The binder covered a largely nonpolar patch on the sulfur carrier protein ThiS from Pseudomonadota. Strands rich in alanine and valine ran through the patch, joined by loops and a short helical stretch, with a few charged side chains among them.

Target sequence: MHISVNGQLTELNGSAKKTPRLDRVLVDLGYRDRKVAVAVNETFVPRAAWADRLIESGDRLDVVAPIQGG

The binder was an antibody Fv, and it started as: VH: QITLKESGPTLVKPTQTLTLTCTFSGFSFSDSFIQISWIRQPPGKALEWLASIGDGFGKENNPSLKSRLTVTKDTSKNQVVLTMTNMDPVDTATYYCARIDFFLEGYGAIDIWGQGTLVTVSS VL: DIQMTQSPSSLSTSVGDRVTITCRASQDIKKALAWYQQKPGKAPKLLIYAASTLQSGVASRFSGSGSGTDFTFTISSLQPEDVATYFCQQNFSFPLTFGQGTKLEIK

A model of the two together, with the target as the first chain:
Amino acid sequence: MHISVNGQLTELNGSAKKTPRLDRVLVDLGYRDRKVAVAVNETFVPRAAWADRLIESGDRLDVVAPIQGG
Amino acid sequence: QITLKESGPTLVKPTQTLTLTCTFSGFSFSDSFIQISWIRQPPGKALEWLASIGDGFGKENNPSLKSRLTVTKDTSKNQVVLTMTNMDPVDTATYYCARIDFFLEGYGAIDIWGQGTLVTVSS
Amino acid sequence: DIQMTQSPSSLSTSVGDRVTITCRASQDIKKALAWYQQKPGKAPKLLIYAASTLQSGVASRFSGSGSGTDFTFTISSLQPEDVATYFCQQNFSFPLTFGQGTKLEIK
């Protein structure tokens, strides 16, 4: 399946056969254990809900790390 | 000092459009964990979330009111604007501007509230 | 939409008493729950986030517990300044929703 991540077309391995959870997609994209803000199709998804949000082909993900504090 | 202040009319007539402005200071709206929200409270009743807006993403309207609500931002002026069409006496409420911080242990909360402004809808 | 149901809707008790307020979510929200205090004529104030984490500057007599669907807010020893309405609120999914509130009074 194909999604957009920060504006870039991205292929998810094996995803055409199922709708993967957002938390798993983020791990596969290299965001394991990272504190990031995430939106799917411009809707913010709180971290607590990542495991419950299923990703479909054509979804647009925005993944942003926090701006560093002082 | 983090502040949020609501401004706009306190009395509107039925069918008119309400425009409220939230002016904020003391934090960066460019932080992707931060959203500004509009929340209302009719006298003696529960709080109701109306809309939220973030910097680049995170724009949501309450689906029960979505055709009536528009939320916009002007980050150069540190402002978020709520427009609500076709006002009715049941929309009489205190309207709050509020900050949601979604960074808080990943669960989020509304950590800063404005003082609120009472809007009365009456003929 | 996730509905938040508080119990009781009002409570009258004595200074020094332990106060318990419950909040139930209509679906699993993990720990994405906050508690607010609203004193008469004032804006709400955040007391607890993540179900149990006390906000900075909030008195230690306030506490929260729970996860999933059932949550509890406790005041260990009621003080006169705690007269207020208390609300729970979920941050799990949009639309964000609040409990109907619990009005706390002193006998």

All structures and outcomes here came from computer prediction, and none was measured at the bench. Heavy- and light-chain residues carry the prefixes H: and L:, target residues carry none, and numbering runs sequentially along each chain. Each round mutated the incumbent, the best design up to that point, and was judged against it.

Round 1 combined H:p.Tyr107Leu in CDR-H3 with L:p.Phe94Ala in CDR-L3. The tyrosine had rested on the target's Ala48 and the phenylalanine on its Phe44. The pair underperformed the starting design in silico and could not be placed reliably on the target. Lost aromatic packing was a likely cause, though the two effects could not be separated.

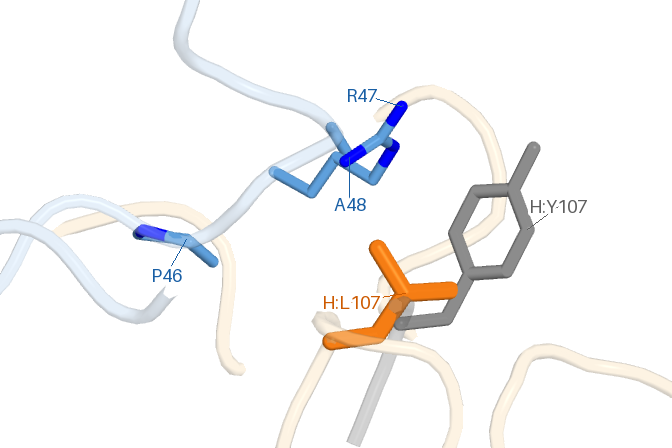
H:p.Tyr107Leu is shown with the old side chain in gray, the new one in orange, and target residues Pro46, Arg47 and Ala48 in blue. Each close-up shows one of several predicted models, with close polar atoms joined by dashes; the text follows the consensus of the predictions, so the two can differ.

Round 2 paired H:p.Phe33Tyr in CDR-H1 with H:p.Glu60Leu in CDR-H2. The ring had touched Val36, Ala37 and Pro66, while the glutamate had hydrogen-bonded to Thr43. Predicted affinity fell, and no dependable binding geometry emerged. The added hydroxyl may have suited its nonpolar surroundings poorly, or the hydrogen bond that a leucine side chain could not make may have mattered.

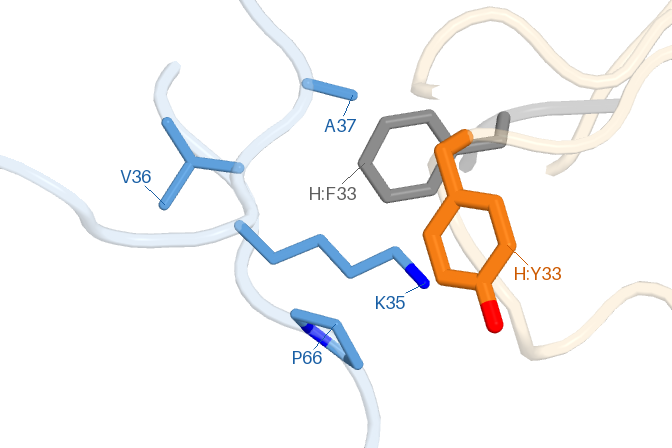
H:p.Phe33Tyr is shown beside Lys35, Val36, Ala37 and Pro66.

In round 3, L:p.Phe94Asn replaced the ring that lay against Phe44. The mutation was predicted to be harmful, and it left the binder's position uncertain. A small polar amide was probably a poor substitute for contact between two aromatic rings.

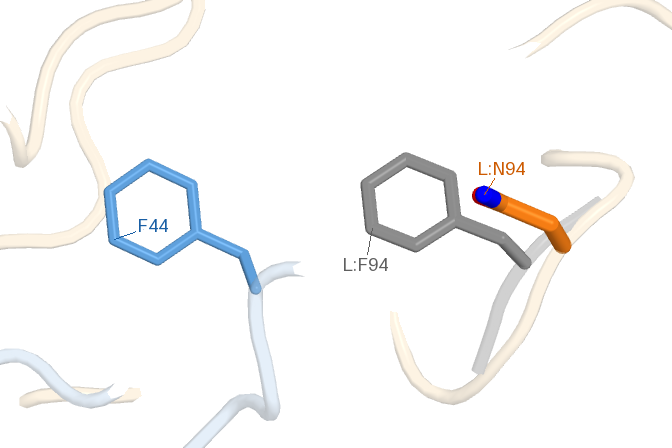
L:p.Phe94Asn is shown with Phe44.

Round 4 introduced H:p.Phe57Ala and L:p.Phe92Ser. H:Phe57, in CDR-H2, had spanned Ala37, Val38, Ala39, Phe44, Asp62 and Val64, while L:Phe92, in CDR-L3, had covered the helical residues Ala48, Ala49 and Asp52. This variant underperformed in silico and gave no trustworthy complex. Shrinking both side chains presumably removed packing from the strands and the helix at once.

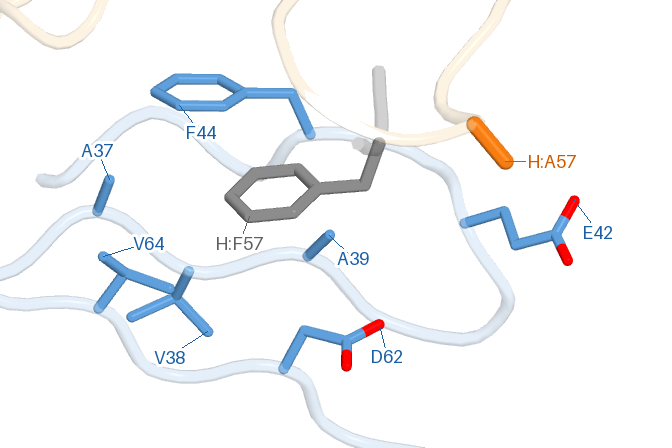
H:p.Phe57Ala is overlaid on the incumbent's pose, near Ala37, Val38, Ala39, Phe44, Asp62 and Val64.

Round 5 made H:p.Ser32Pro in CDR-H1, where the serine had touched only Val64. Predicted affinity rose sharply, and the variant became the incumbent. Proline reached Ala37 and Pro66 as well as Val64, and elsewhere H:Gly106 gained a backbone-to-backbone hydrogen bond with Ala48. The compact nonpolar ring seemed to fit this hydrophobic spot, and its restricted backbone may also have steadied the loop.

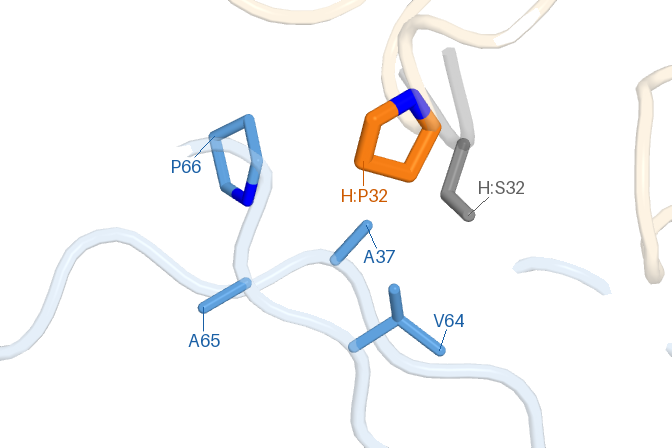
H:p.Ser32Pro is shown with Ala37, Val64, Ala65 and Pro66.

In round 6, H:p.Phe103Tyr added a hydroxyl to a CDR-H3 ring that leaned on Lys35. It outperformed the incumbent in silico and was carried forward alongside H:Pro32. The tyrosine still touched Lys35, so the contacts did not explain the gain. A polar tip may simply have been more comfortable near a charged residue.

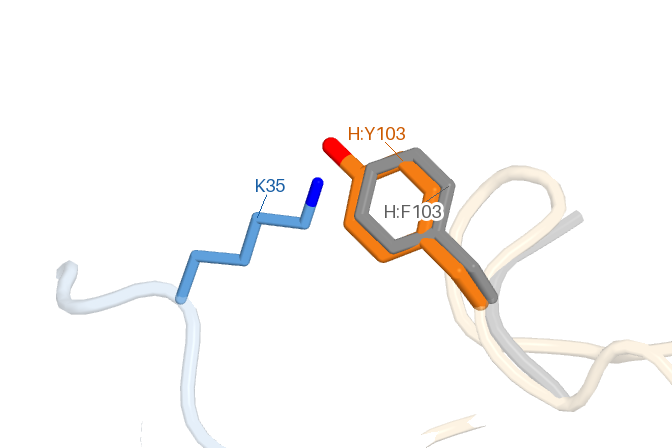
H:p.Phe103Tyr is shown next to Lys35.

Round 7 brought H:p.Pro32Phe together with H:p.Tyr103Trp. The proline had met Ala37, Val64 and Pro66, and the tyrosine had met Lys35. Predicted affinity fell steeply. H:Phe32 kept Val64 and Pro66 but traded Ala37 for Ala65 and Ile67, while H:Trp103 reached Arg47 in addition to Lys35. Touching more residues evidently did not ensure a better fit. Either the extra bulk or the loss of proline's rigidity could have been responsible.

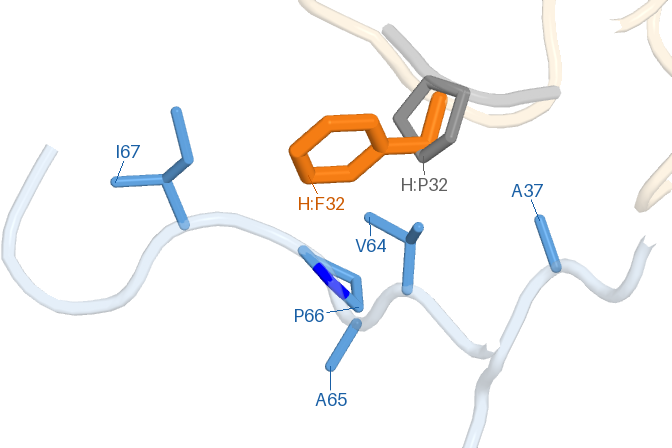
H:p.Pro32Phe is shown among Ala37, Val64, Ala65, Pro66 and Ile67.

Round 8 used L:p.Phe92Trp to enlarge the ring over Ala48, Ala49 and Asp52. The change was predicted to be very harmful. Tryptophan retained those partners, but nearby L:Phe94 lost its contact with Phe44, which suggested that the larger ring disturbed how CDR-L3 sat on the target.

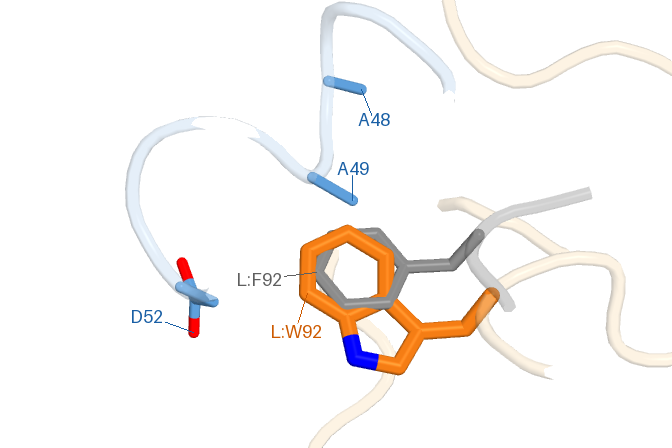
L:p.Phe92Trp is shown against Ala48, Ala49 and Asp52.

Round 9 joined H:p.Glu60Arg to H:p.Gly106Trp. The glutamate had hydrogen-bonded to Thr43, and the CDR-H3 glycine to the backbone of Ala48. The variant badly underperformed in silico, with no reliable placement on the target. Charge reversal and crowding at the former glycine were both plausible causes.

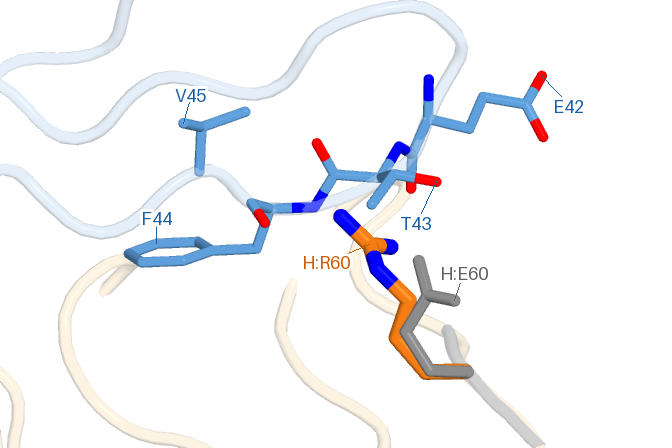
H:p.Glu60Arg is laid onto the incumbent's pose, beside Glu42, Thr43, Phe44 and Val45.

In round 10, H:p.Tyr103Gln exchanged the ring at Lys35 for a flexible amide. Predicted affinity was essentially unchanged, and the incumbent kept its tyrosine. Glutamine also lay against Lys35, so an aromatic ring appeared unnecessary here. The two residues shared a polar end that the original phenylalanine lacked.

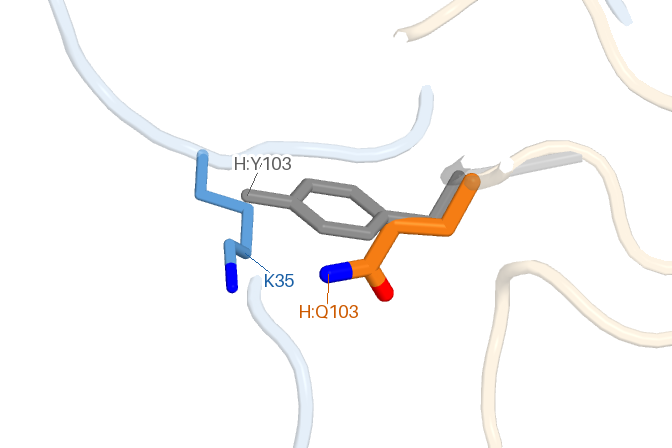
H:p.Tyr103Gln is shown with Lys35.

Round 11 tested H:p.Gly106Pro at the glycine whose backbone bonded to Ala48. A large fall in predicted affinity followed. The hydrogen bond survived, the proline pressed against Ala48, and new contacts joined H:Asp31 to Ile67 and H:Tyr103 to Pro66. However, H:Phe57 lost Ala37, and L:Phe92 lost Ala48 and Ala49. Accommodating the proline probably shifted the binder at the expense of more useful packing.

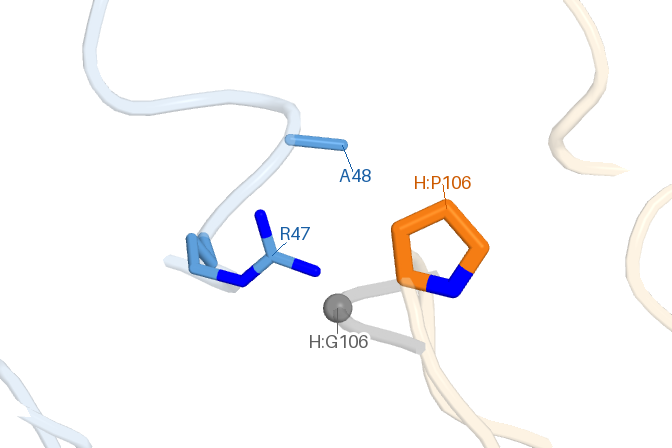
H:p.Gly106Pro is shown near Arg47 and Ala48.

Round 12 combined H:p.Gly58Asn in CDR-H2 with H:p.Phe102Ile in CDR-H3. The glycine had only grazed Glu42 and Phe44, whereas the phenylalanine had rested on Phe44 and Pro46. Together they were predicted to be strongly harmful, and the arrangement of the complex was uncertain. Branched isoleucine may have replaced a flat ring poorly, although the asparagine could also have contributed.

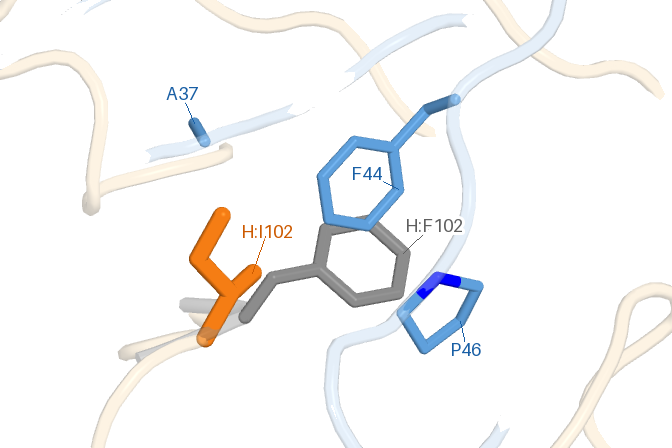
H:p.Phe102Ile is shown with Ala37, Phe44 and Pro46.

Round 13 made H:p.Phe57Asp, where the incumbent's ring covered Ala37, Val38, Ala39, Phe44 and Val64. Predicted affinity dropped sharply, and no credible bound structure was found. Burying a carboxylate among these nonpolar residues would likely have stripped away its water with little in return.

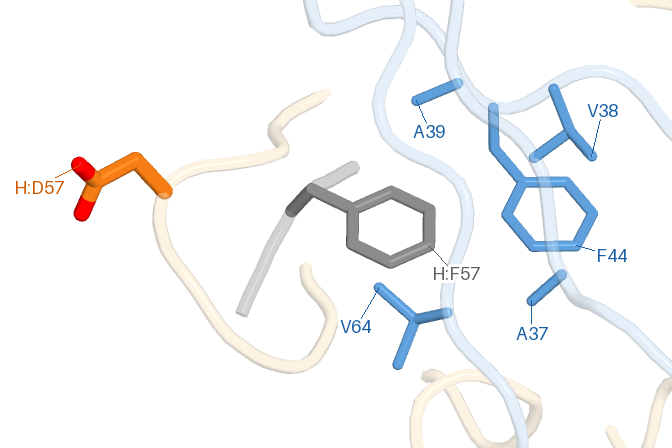
H:p.Phe57Asp is superimposed on the incumbent's pose, with Ala37, Val38, Ala39, Phe44 and Val64.

In round 14, H:p.Phe102Asp replaced the ring adjoining Phe44 and Pro46. This variant underperformed in silico by a wide margin and could not be positioned with confidence. A short, charged side chain presumably offered little to the two target rings.

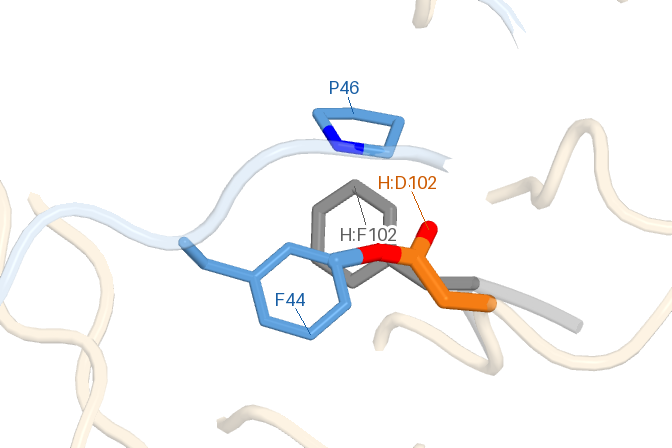
H:p.Phe102Asp is shown beside Phe44 and Pro46.

Round 15 tried H:p.Phe102Leu at the same contact with Phe44 and Pro46. It too was predicted to be very harmful, again without a dependable complex. Since leucine was also nonpolar, hydrophobicity alone seemed insufficient at this position, and shape probably mattered.

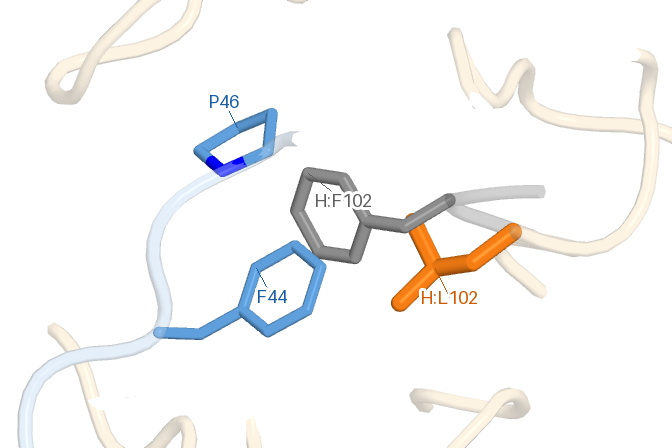
H:p.Phe102Leu is shown with Phe44 and Pro46.

Round 16 changed two neighbors in CDR-H2 through H:p.Gly56Lys and H:p.Phe57Leu. The glycine had made no consistent target contact, and the phenylalanine had covered Ala37, Val38, Ala39, Phe44 and Val64. Predicted affinity rose, and both mutations entered the incumbent. Leucine kept all those partners and added Asp62, while lysine merely brushed Val64. H:Glu60 also switched its hydrogen bond from Thr43 to the backbone of Phe44. An aliphatic side chain thus appeared able to cover the strands, but neither mutation could be credited alone.

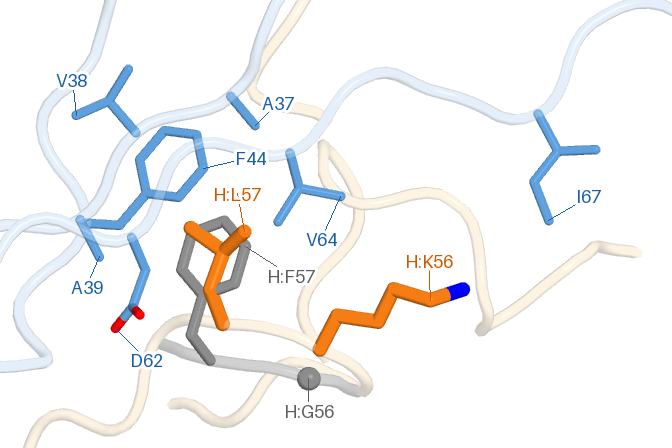
H:p.Phe57Leu and H:p.Gly56Lys are shown with Ala37, Val38, Ala39, Phe44, Asp62, Val64 and Ile67.

Round 17 introduced H:p.Phe102His, replacing the ring that met Phe44 and Pro46. The mutation was predicted to be harmless but brought no clear gain, so phenylalanine stayed. Histidine held on to Phe44, though not Pro46. Its tolerance, where leucine and aspartate had fared poorly in the previous incumbent, suggested a preference for a flat aromatic ring.

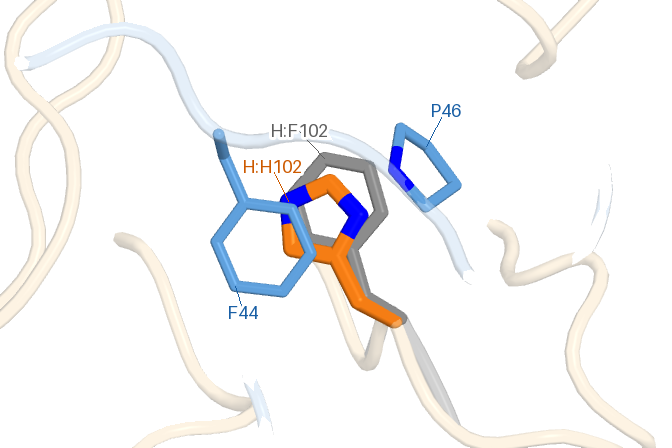
H:p.Phe102His is shown next to Phe44 and Pro46.

The best design overall came from round 16 and far outperformed the start in silico. It carried H:p.Ser32Pro, H:p.Gly56Lys, H:p.Phe57Leu and H:p.Phe103Tyr, with the light chain unchanged.

Final sequence: VH: QITLKESGPTLVKPTQTLTLTCTFSGFSFSDPFIQISWIRQPPGKALEWLASIGDKLGKENNPSLKSRLTVTKDTSKNQVVLTMTNMDPVDTATYYCARIDFYLEGYGAIDIWGQGTLVTVSS VL: DIQMTQSPSSLSTSVGDRVTITCRASQDIKKALAWYQQKPGKAPKLLIYAASTLQSGVASRFSGSGSGTDFTFTISSLQPEDVATYFCQQNFSFPLTFGQGTKLEIK

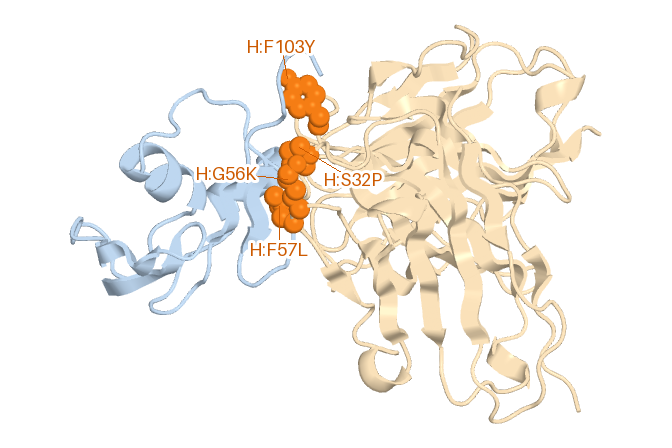
The whole final complex is shown with the target in pale blue, the binder in pale orange, and side chains that differ from the start as orange spheres.

Taken together, the predictions favored closely fitted nonpolar cover over the target's strands and adjacent loops. That meant compact H:Pro32 against Ala37, Val64 and Pro66, H:Phe33 beside it, and a substantial hydrophobic residue such as leucine or phenylalanine at H:57. Around Phe44 they favored aromatic rings, with phenylalanine at L:94 and phenylalanine or histidine at H:102. Beside Lys35, a polar-tipped tyrosine or glutamine served at H:103.

At the helix, the favored design kept L:Phe92 and H:Tyr107 for packing, H:Gly106 for a backbone hydrogen bond to Ala48, and L:Lys30 in a salt bridge with Asp52. H:Lys59 and H:Glu60 hydrogen-bonded to the backbone of Glu42 and Phe44, respectively, although the individual worth of these polar links was not isolated. The predictions argued against aspartate at H:57 or H:102, against giving up the ring at H:102 or L:94, and against tryptophan at L:92 or proline at H:106, where a side chain that kept its own contacts cost the binder others elsewhere.